The target was a peptidoglycan binding-like domain-containing protein from Streptomyces sp. NTH33.

Target sequence: MPADPDGPGTLREGGTGPDVAELQQRLLRVPDVYRDGSTGGHYDSTLKAAVARFQLWYGISGDETGVYGDDTRRALESRTTLDDG

Starting nanobody, numbered sequentially: QVQLVETGGGLVQAGGSLRLSCAASGNISSIKITGWFRQAPGKQRELVAAINSYGNTYYADSVKGRFTISRDNTKGSVYLQMNSLKPEDTAVYYCAALTRFGPPSSFGYWGRGTQVTVSS

The two are predicted to dock like this:
């Protein structure tokens, strides 16, 4: 197979689970990205839009818009820690 | 340094359209994000739309489906097409620029603004 469009750990609309909840928790720490966002672990259209906003403000070009892939994850995790609040 | 000039404002009836233009001069190659803000009398300035150098776009919920931001890659000009205008869109519209990627609170270069008035 050439490139894997969805690498391990890629999150996208329709996904659910604790990894989606962690994404939501991290996005709430970034200014003006995920206002009034749920941490319920459901990758809905609201979360997709928030991921797209994060990608816009921080210049993430390596992932599909609104998809939490490797480049977006790396950028978000470098800017947030869950225990530094 | 970057200078920004807005044009295209005016008076229009509800349901009408306007196209705003933001012309940049100076070190325009340094611009990473261009945004349109608006401020109505007595209200806080709010971000309406933004576009970055990769072409990613943002729209406030109040304007989604009615406004379109675009960029002329050759001239570096940024446009805001405003359709289906409502009286609540009445405001001074400002073009703003970021010369580094970062949150919308960090916009550092601003135009003087252009008035948009939507009559009912």
């Amino acid at each position: 197979m050439p490139a894997d469009p969805d690498g391990p750990g890629t999150l996208r609309e329709g996904g659910t689970g604790p990894d989606v909840a962690e994404l939501q928790q991290r996005l709430l720490r970034v200014p003006d990205v995920y206002r009034d966002g749920s941490t319920g672990g459901h990758y809905d259209s609201t979360l997709k839009a928030a991921v797209a906003r994060f990608q816009l403000w921080y210049g993430i070009s390596g992932d599909e818009t609104g998809v939490y892939g490797d480049d977006t994850r790396r950028a978000l995790e470098s800017r947030t820690t869950l225990d530094d609040g | 340094q970057v200078q920004l000039v807005e044009t295209g404002g005016g008076l229009v009836q509800a349901g009408g359209s306007l196209r705003l233009s933001c012309a940049a001069s100076g070190n325009i190659s340094s611009i990473k994000i261009t945004g349109w803000f608006r401020q109505a009398p007595g209200k806080q300035r709010e971000l309406v739309a933004a576009i970055n150098s990769y072409g990613n776009t943002y729209y406030a919920d109040s304007v989604k489906g009615r406004f379109t931001i675009s960029r002329d890659n050759t001239k570096g000009s940024v446009y805001l097409q405003m359709n289906s205008l409502k009286p609540e869109d009445t405001a001074v519209y400002y073009c703003a620029a970021l010369t580094r990627f970062g949150p919308p609170s960090s916009f550092g270069y601003w135009g003087r603004g252009t008035q948009v008035t939507v009559s009912s």

All structures and effects described here were computed, and none was measured experimentally.

## Position 107

Tyrosine in place of the binder's Phe107 was predicted to impair binding. The phenylalanine, in CDR3, had rested against target Trp57, whereas the tyrosine made no lasting contact, a loss that may explain the result in this setting. The starting design remained the baseline.

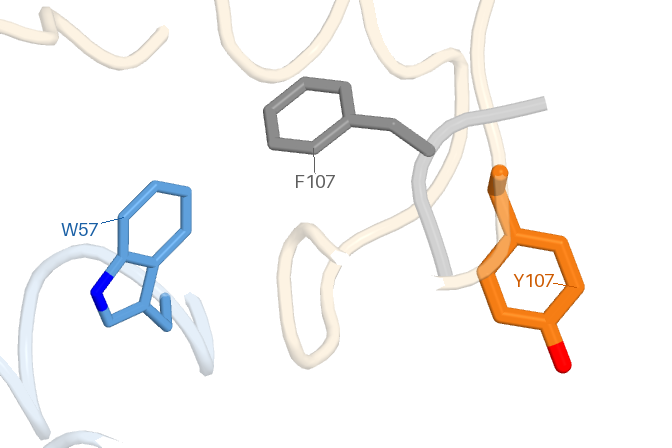
Tyrosine replacing binder Phe107 beside target Trp57, with old side chains gray, new ones orange and target residues blue. Throughout, dashed lines are the polar contacts of just the one model drawn; the text follows the consensus of the predictions, so the two can differ.

## Positions 54 and 56

Leucine in place of Tyr54 and valine in place of Asn56, both in the binder's CDR2, were predicted to destabilize the complex. Valine preserved the contact with target Leu56, but the smaller leucine reached only Gly59, where tyrosine had also covered Ser61. Binder Pro103 also parted from target Tyr58. Neither change was kept.

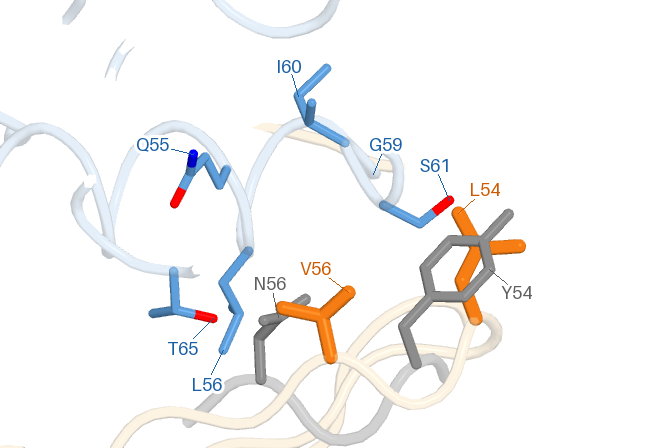
Binder Leu54 and Val56 near target Leu56, Gly59 and Ser61.

## Positions 101 and 103

With histidine in place of Phe101 and tyrosine in place of Pro103 in CDR3, binding was predicted to be severely impaired. The original phenylalanine had spanned target Trp57, Tyr58 and Gly59, and the proline had touched Tyr58. The variant could not be placed reliably, leaving the cause uncertain.

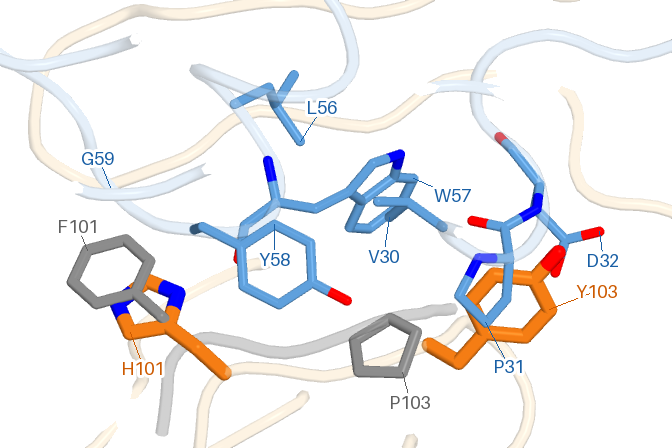
Binder His101 and Tyr103 overlaid on the earlier pose, near target Trp57 and Tyr58.

## Position 57

Tyrosine in place of the binder's Thr57 was predicted to improve binding. Threonine had only grazed target Leu56, whereas the longer aromatic side chain reached Thr65. Nearby in CDR2, Asn52 gained a hydrogen bond to the backbone of target Gln55, and Asn56 packed against that residue. These gains apparently outweighed the contacts that framework Leu47 and CDR2 Ala50 lost with target Trp57. This variant became the baseline.

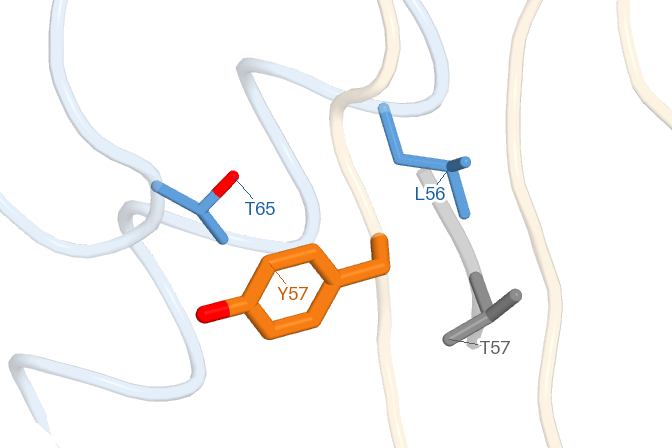
Tyrosine replacing binder Thr57, with target Leu56 and Thr65.

## Position 105

Glycine in place of the binder's Ser105 left predicted binding essentially unchanged. Both CDR3 residues merely brushed target Trp57, suggesting that the serine side chain contributed little. The baseline stood.

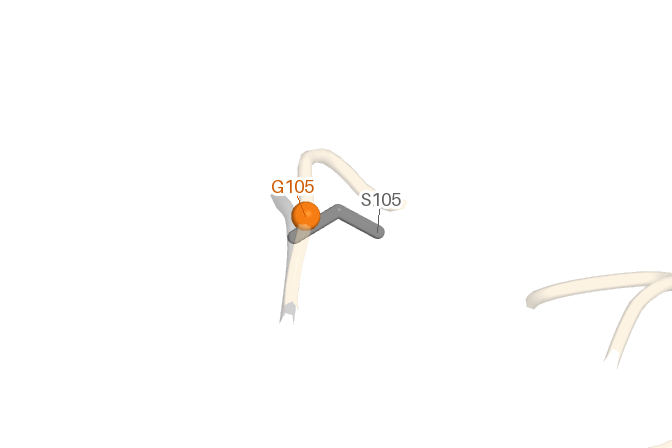
Glycine replacing binder Ser105, with no target residue close enough to draw.

## Positions 58, 101, 105 and 107

The next variant carried glutamate in place of Tyr58, tyrosine in place of both Phe101 and Phe107, and glycine in place of Ser105. It was predicted to stabilize the complex. In CDR2, the binder's Tyr58 had scarcely reached target Arg53 and Leu56; glutamate formed a salt bridge with the first and packed against the second. Binder Tyr101 retained the phenylalanine's contacts, while Gly105 and Tyr107 had no steady partner.

Elsewhere, binder Asn56 gained a hydrogen bond to target Thr65, and CDR3 traded contacts: Pro103 met target Trp57, Leu98 left it, and Pro104 left target Asp32. Charge pairing was a plausible source of the gain, although it was not isolated. All four changes were carried forward, including the previously unfavorable Tyr107.

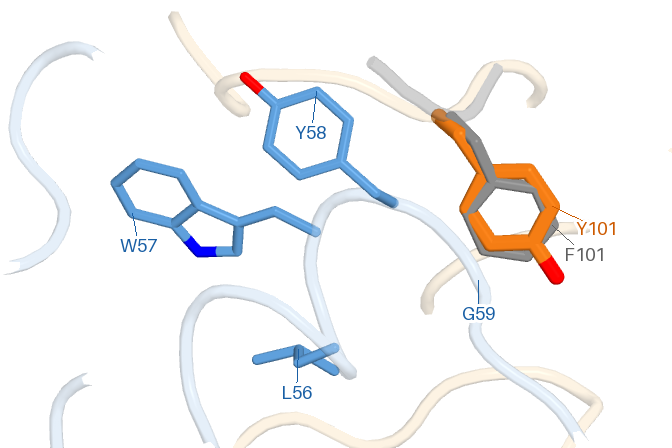
Tyrosine replacing binder Phe101, with target Trp57, Tyr58 and Gly59.

## Positions 52 and 58

A large loss of binding was predicted for phenylalanine in place of Asn52 with tyrosine in place of Glu58. No dependable pose emerged. Phenylalanine could not supply the asparagine's hydrogen bonds to the backbone of target Gln55 and Leu56, nor tyrosine the charge facing target Arg53, so either CDR2 change could have been responsible.

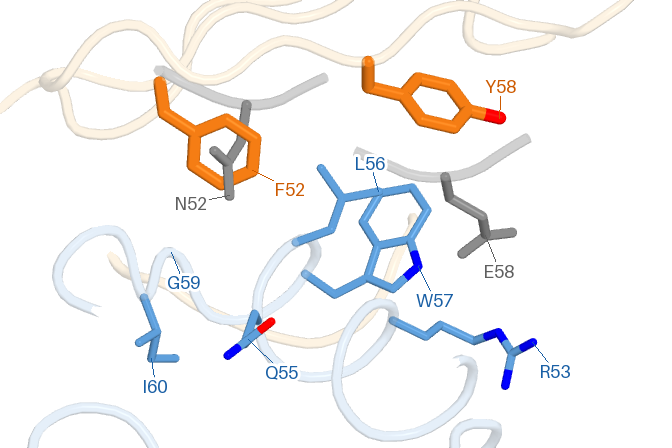
Binder Phe52 and Tyr58 near target Arg53, Gln55 and Leu56.

## Position 106

Arginine in place of the binder's Ser106 was predicted to improve binding and entered the baseline. Neither side chain at this CDR3 position touched the target consistently, so the contacts offered no explanation.

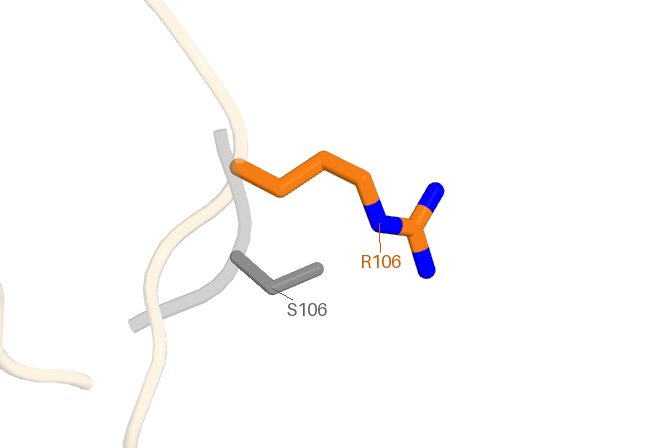
Arginine replacing binder Ser106, with no target residue near enough to show.

## Position 33

Valine in place of Ile33, in the binder's CDR1, was predicted to destabilize the complex greatly. Isoleucine had bridged target Leu56 and Trp57; valine, one carbon smaller, reached only Trp57. A new hydrogen bond from binder Asn56 to the backbone of target Ile60 did not compensate. Close hydrophobic packing here therefore seemed important, and isoleucine was retained.

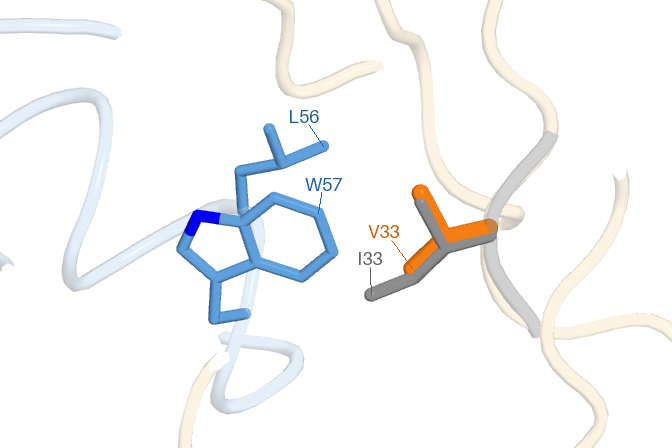
Valine replacing binder Ile33, with target Leu56 and Trp57.

## Positions 54, 57, 104 and 107

Tryptophan in place of Tyr54, isoleucine in place of Tyr57, alanine in place of Pro104 and phenylalanine in place of Tyr107 were together predicted to impair binding sharply. In the baseline model, the two CDR2 tyrosines had covered target Gly59, Ser61 and Thr65. Binder Pro104 had nestled among target Asp32, Val33, Arg53 and Trp57, the last now also touched by binder Tyr107. Without a credible pose, the loss could not be apportioned.

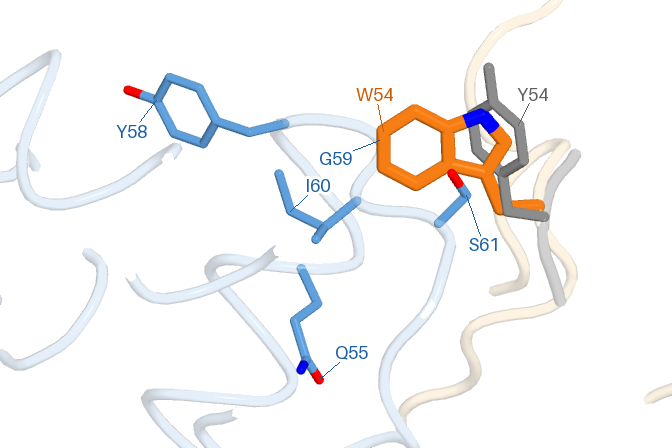
Tryptophan replacing binder Tyr54, overlaid on the earlier pose near target Gly59 and Ser61.

## Positions 33, 57, 99 and 101

This variant combined valine in place of Ile33, threonine in place of Tyr57, serine in place of Thr99 and phenylalanine in place of Tyr101. It was predicted to destabilize the complex severely, and its position on the target was unresolved. Binder Thr99 had made no stable contact, and phenylalanine had earlier packed like Tyr101. The likelier causes were Val33, already harmful alone, and removal of the tyrosine that reached target Thr65.

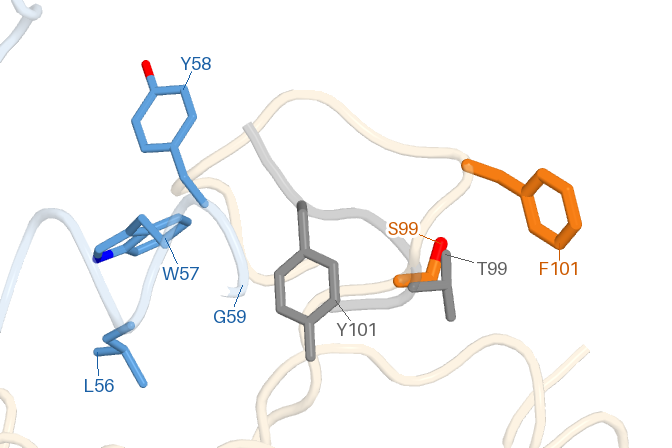
Binder Phe101 and Ser99 overlaid on the earlier pose, near target Trp57 and Tyr58.

## Positions 33, 50, 102 and 104

Tryptophan in place of both Ile33 and Ala50, valine in place of Gly102 and lysine in place of Pro104 were predicted to impair binding drastically. No convincing pose was found. All four original residues had contacted target Leu56 or Trp57, with binder Gly102 forming a hydrogen bond between its backbone and that of Trp57. Larger side chains may have crowded this patch.

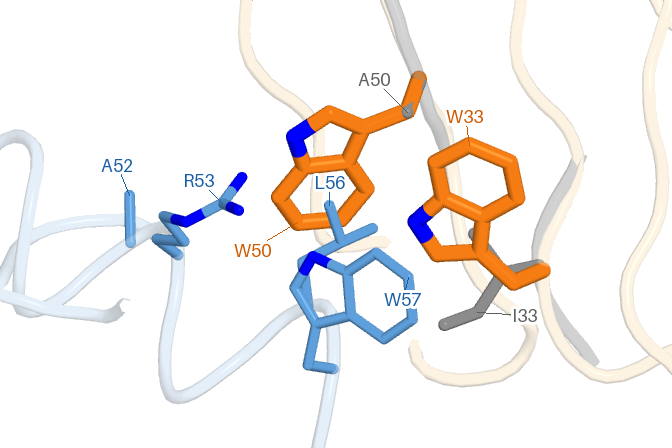
Binder Trp33 and Trp50 overlaid on the earlier pose, near target Leu56 and Trp57.

## Position 98

Serine in place of the binder's Leu98 had no appreciable effect on predicted binding. Both CDR3 residues lay against target Trp57, so a large hydrophobic side chain appeared unnecessary here. The baseline was unchanged.

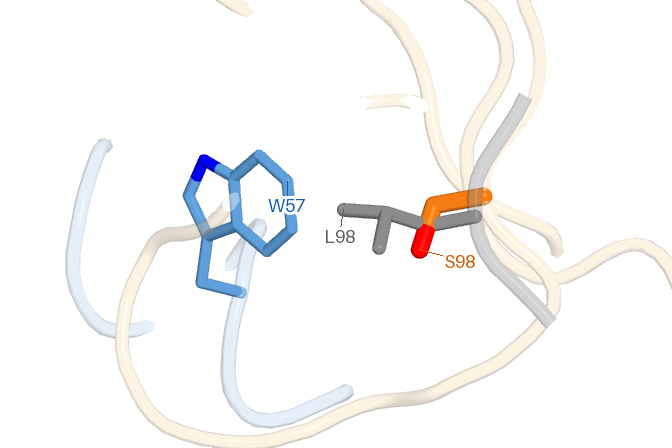
Serine replacing binder Leu98, with target Trp57.

## Positions 33, 56, 57 and 101

The complex was predicted to be strongly destabilized by valine in place of Ile33, glutamine in place of Asn56, threonine in place of Tyr57 and phenylalanine in place of Tyr101. Binder Val33 again missed target Leu56, and binder Thr57 lost target Thr65. The glutamine hydrogen-bonded to the backbone of target Ile60, giving up the asparagine's contacts with Gln55 and Thr65. Binder Phe101 kept its partners, but Asn52 lost its bond to target Gln55. Renewed packing of binder Leu47 and Ala50 against target Trp57 evidently could not offset these losses.

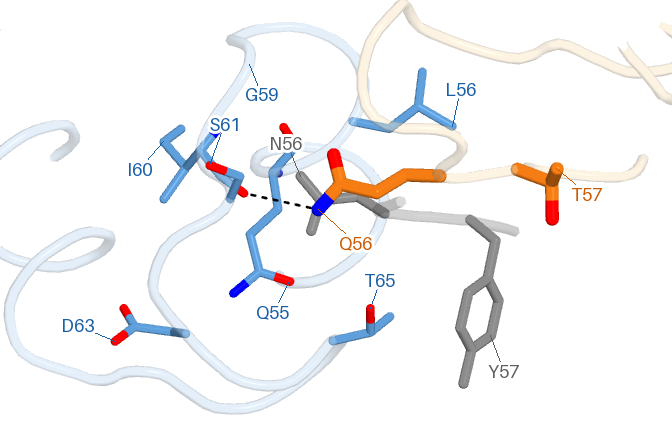
Binder Gln56 and Thr57 near target Leu56, Ile60 and Thr65.

## Positions 98 and 103

Serine in place of Leu98 together with arginine in place of Pro103 was predicted to stabilize the complex, and both were adopted. Binder Ser98 still met target Trp57. The arginine only skimmed Trp57, while binder Pro104 took over its predecessor's contact with target Tyr58. Since the serine alone had been neutral, the gain probably involved the arginine, perhaps through a repositioning of CDR3.

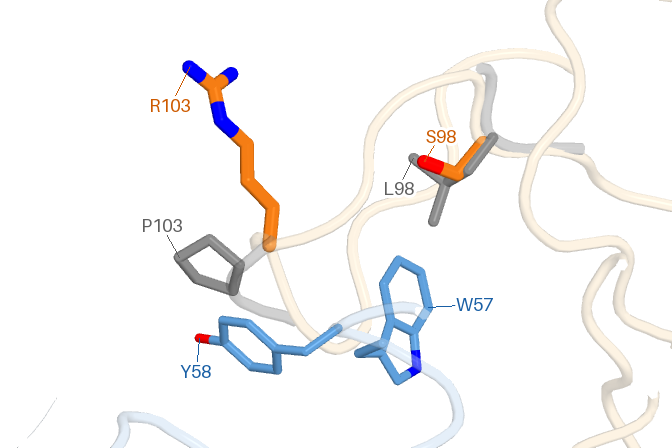
Binder Arg103 and Ser98 near target Trp57 and Tyr58.

## Position 99

Predicted binding was about the same with serine in place of the binder's Thr99. Neither CDR3 residue engaged the target steadily, and threonine stayed.

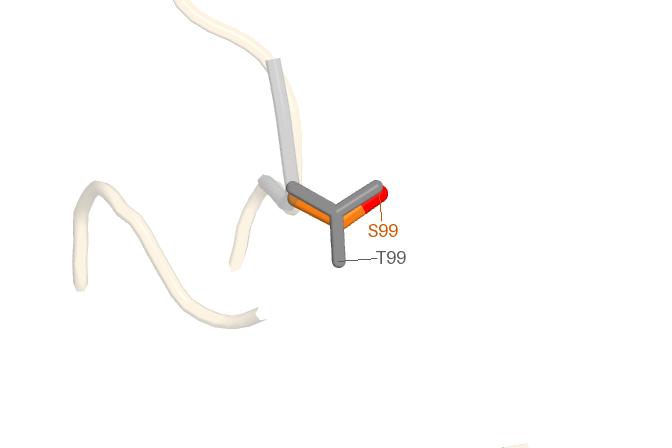
Serine replacing binder Thr99, with no target residue within drawing range.

## Position 104

Tyrosine in place of the binder's Pro104 was predicted to impair binding greatly. It kept target Asp32 and Trp57 and reached Arg53, but lost Val33 and Tyr58. Binder Ile33 also separated from target Leu56, although binder Tyr54 gained target Ile60. The compact, rigid proline presumably fitted this site better, and it was retained.

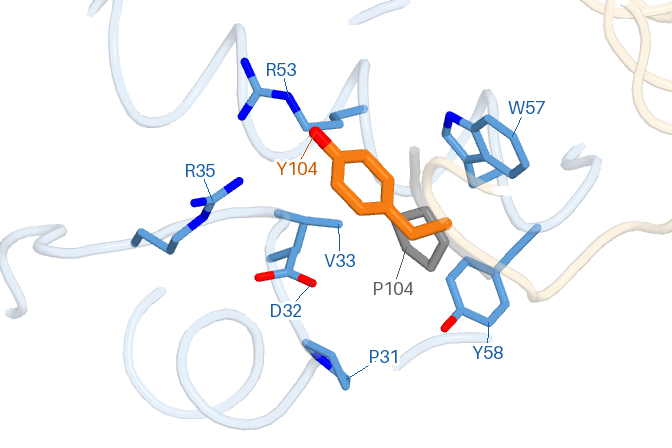
Tyrosine replacing binder Pro104, with target Asp32, Val33, Arg53, Trp57 and Tyr58.

## Final design and interface requirements

The best design carried Tyr57, Glu58, Ser98, Tyr101, Arg103, Gly105, Arg106 and Tyr107. It was predicted to bind far better than the starting nanobody, with a confidently modelled interface.

Final sequence: QVQLVETGGGLVQAGGSLRLSCAASGNISSIKITGWFRQAPGKQRELVAAINSYGNYEYADSVKGRFTISRDNTKGSVYLQMNSLKPEDTAVYYCAASTRYGRPGRYGYWGRGTQVTVSS

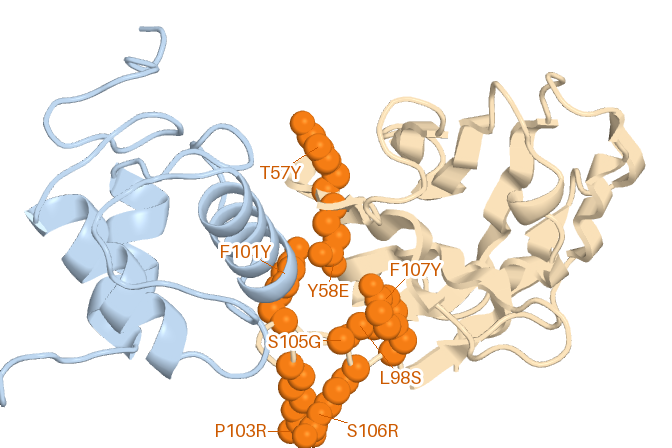
The final complex, with the target pale blue, the binder pale orange and changed side chains as orange spheres.

The predictions favored close packing around target Leu56 and Trp57. On the binder, this meant isoleucine at 33, an aromatic ring at 101, glycine at 102 bonded to the target backbone, and proline at 104. In CDR2, the favored design used Asn52 for backbone hydrogen bonds, Asn56 against target Gln55, tyrosines at 54 and 57 to reach the target's Gly59–Thr65 loop, and Glu58 opposite target Arg53. Of these CDR2 residues, only Tyr57 was tested alone.

Binder positions 98, 99 and 105 tolerated smaller residues, and arginines at 103 and 106 accompanied predicted gains with little direct contact. The predictions argued against shortening Ile33, putting a bulky ring in place of Pro104, or enlarging several residues at once around target Leu56 and Trp57.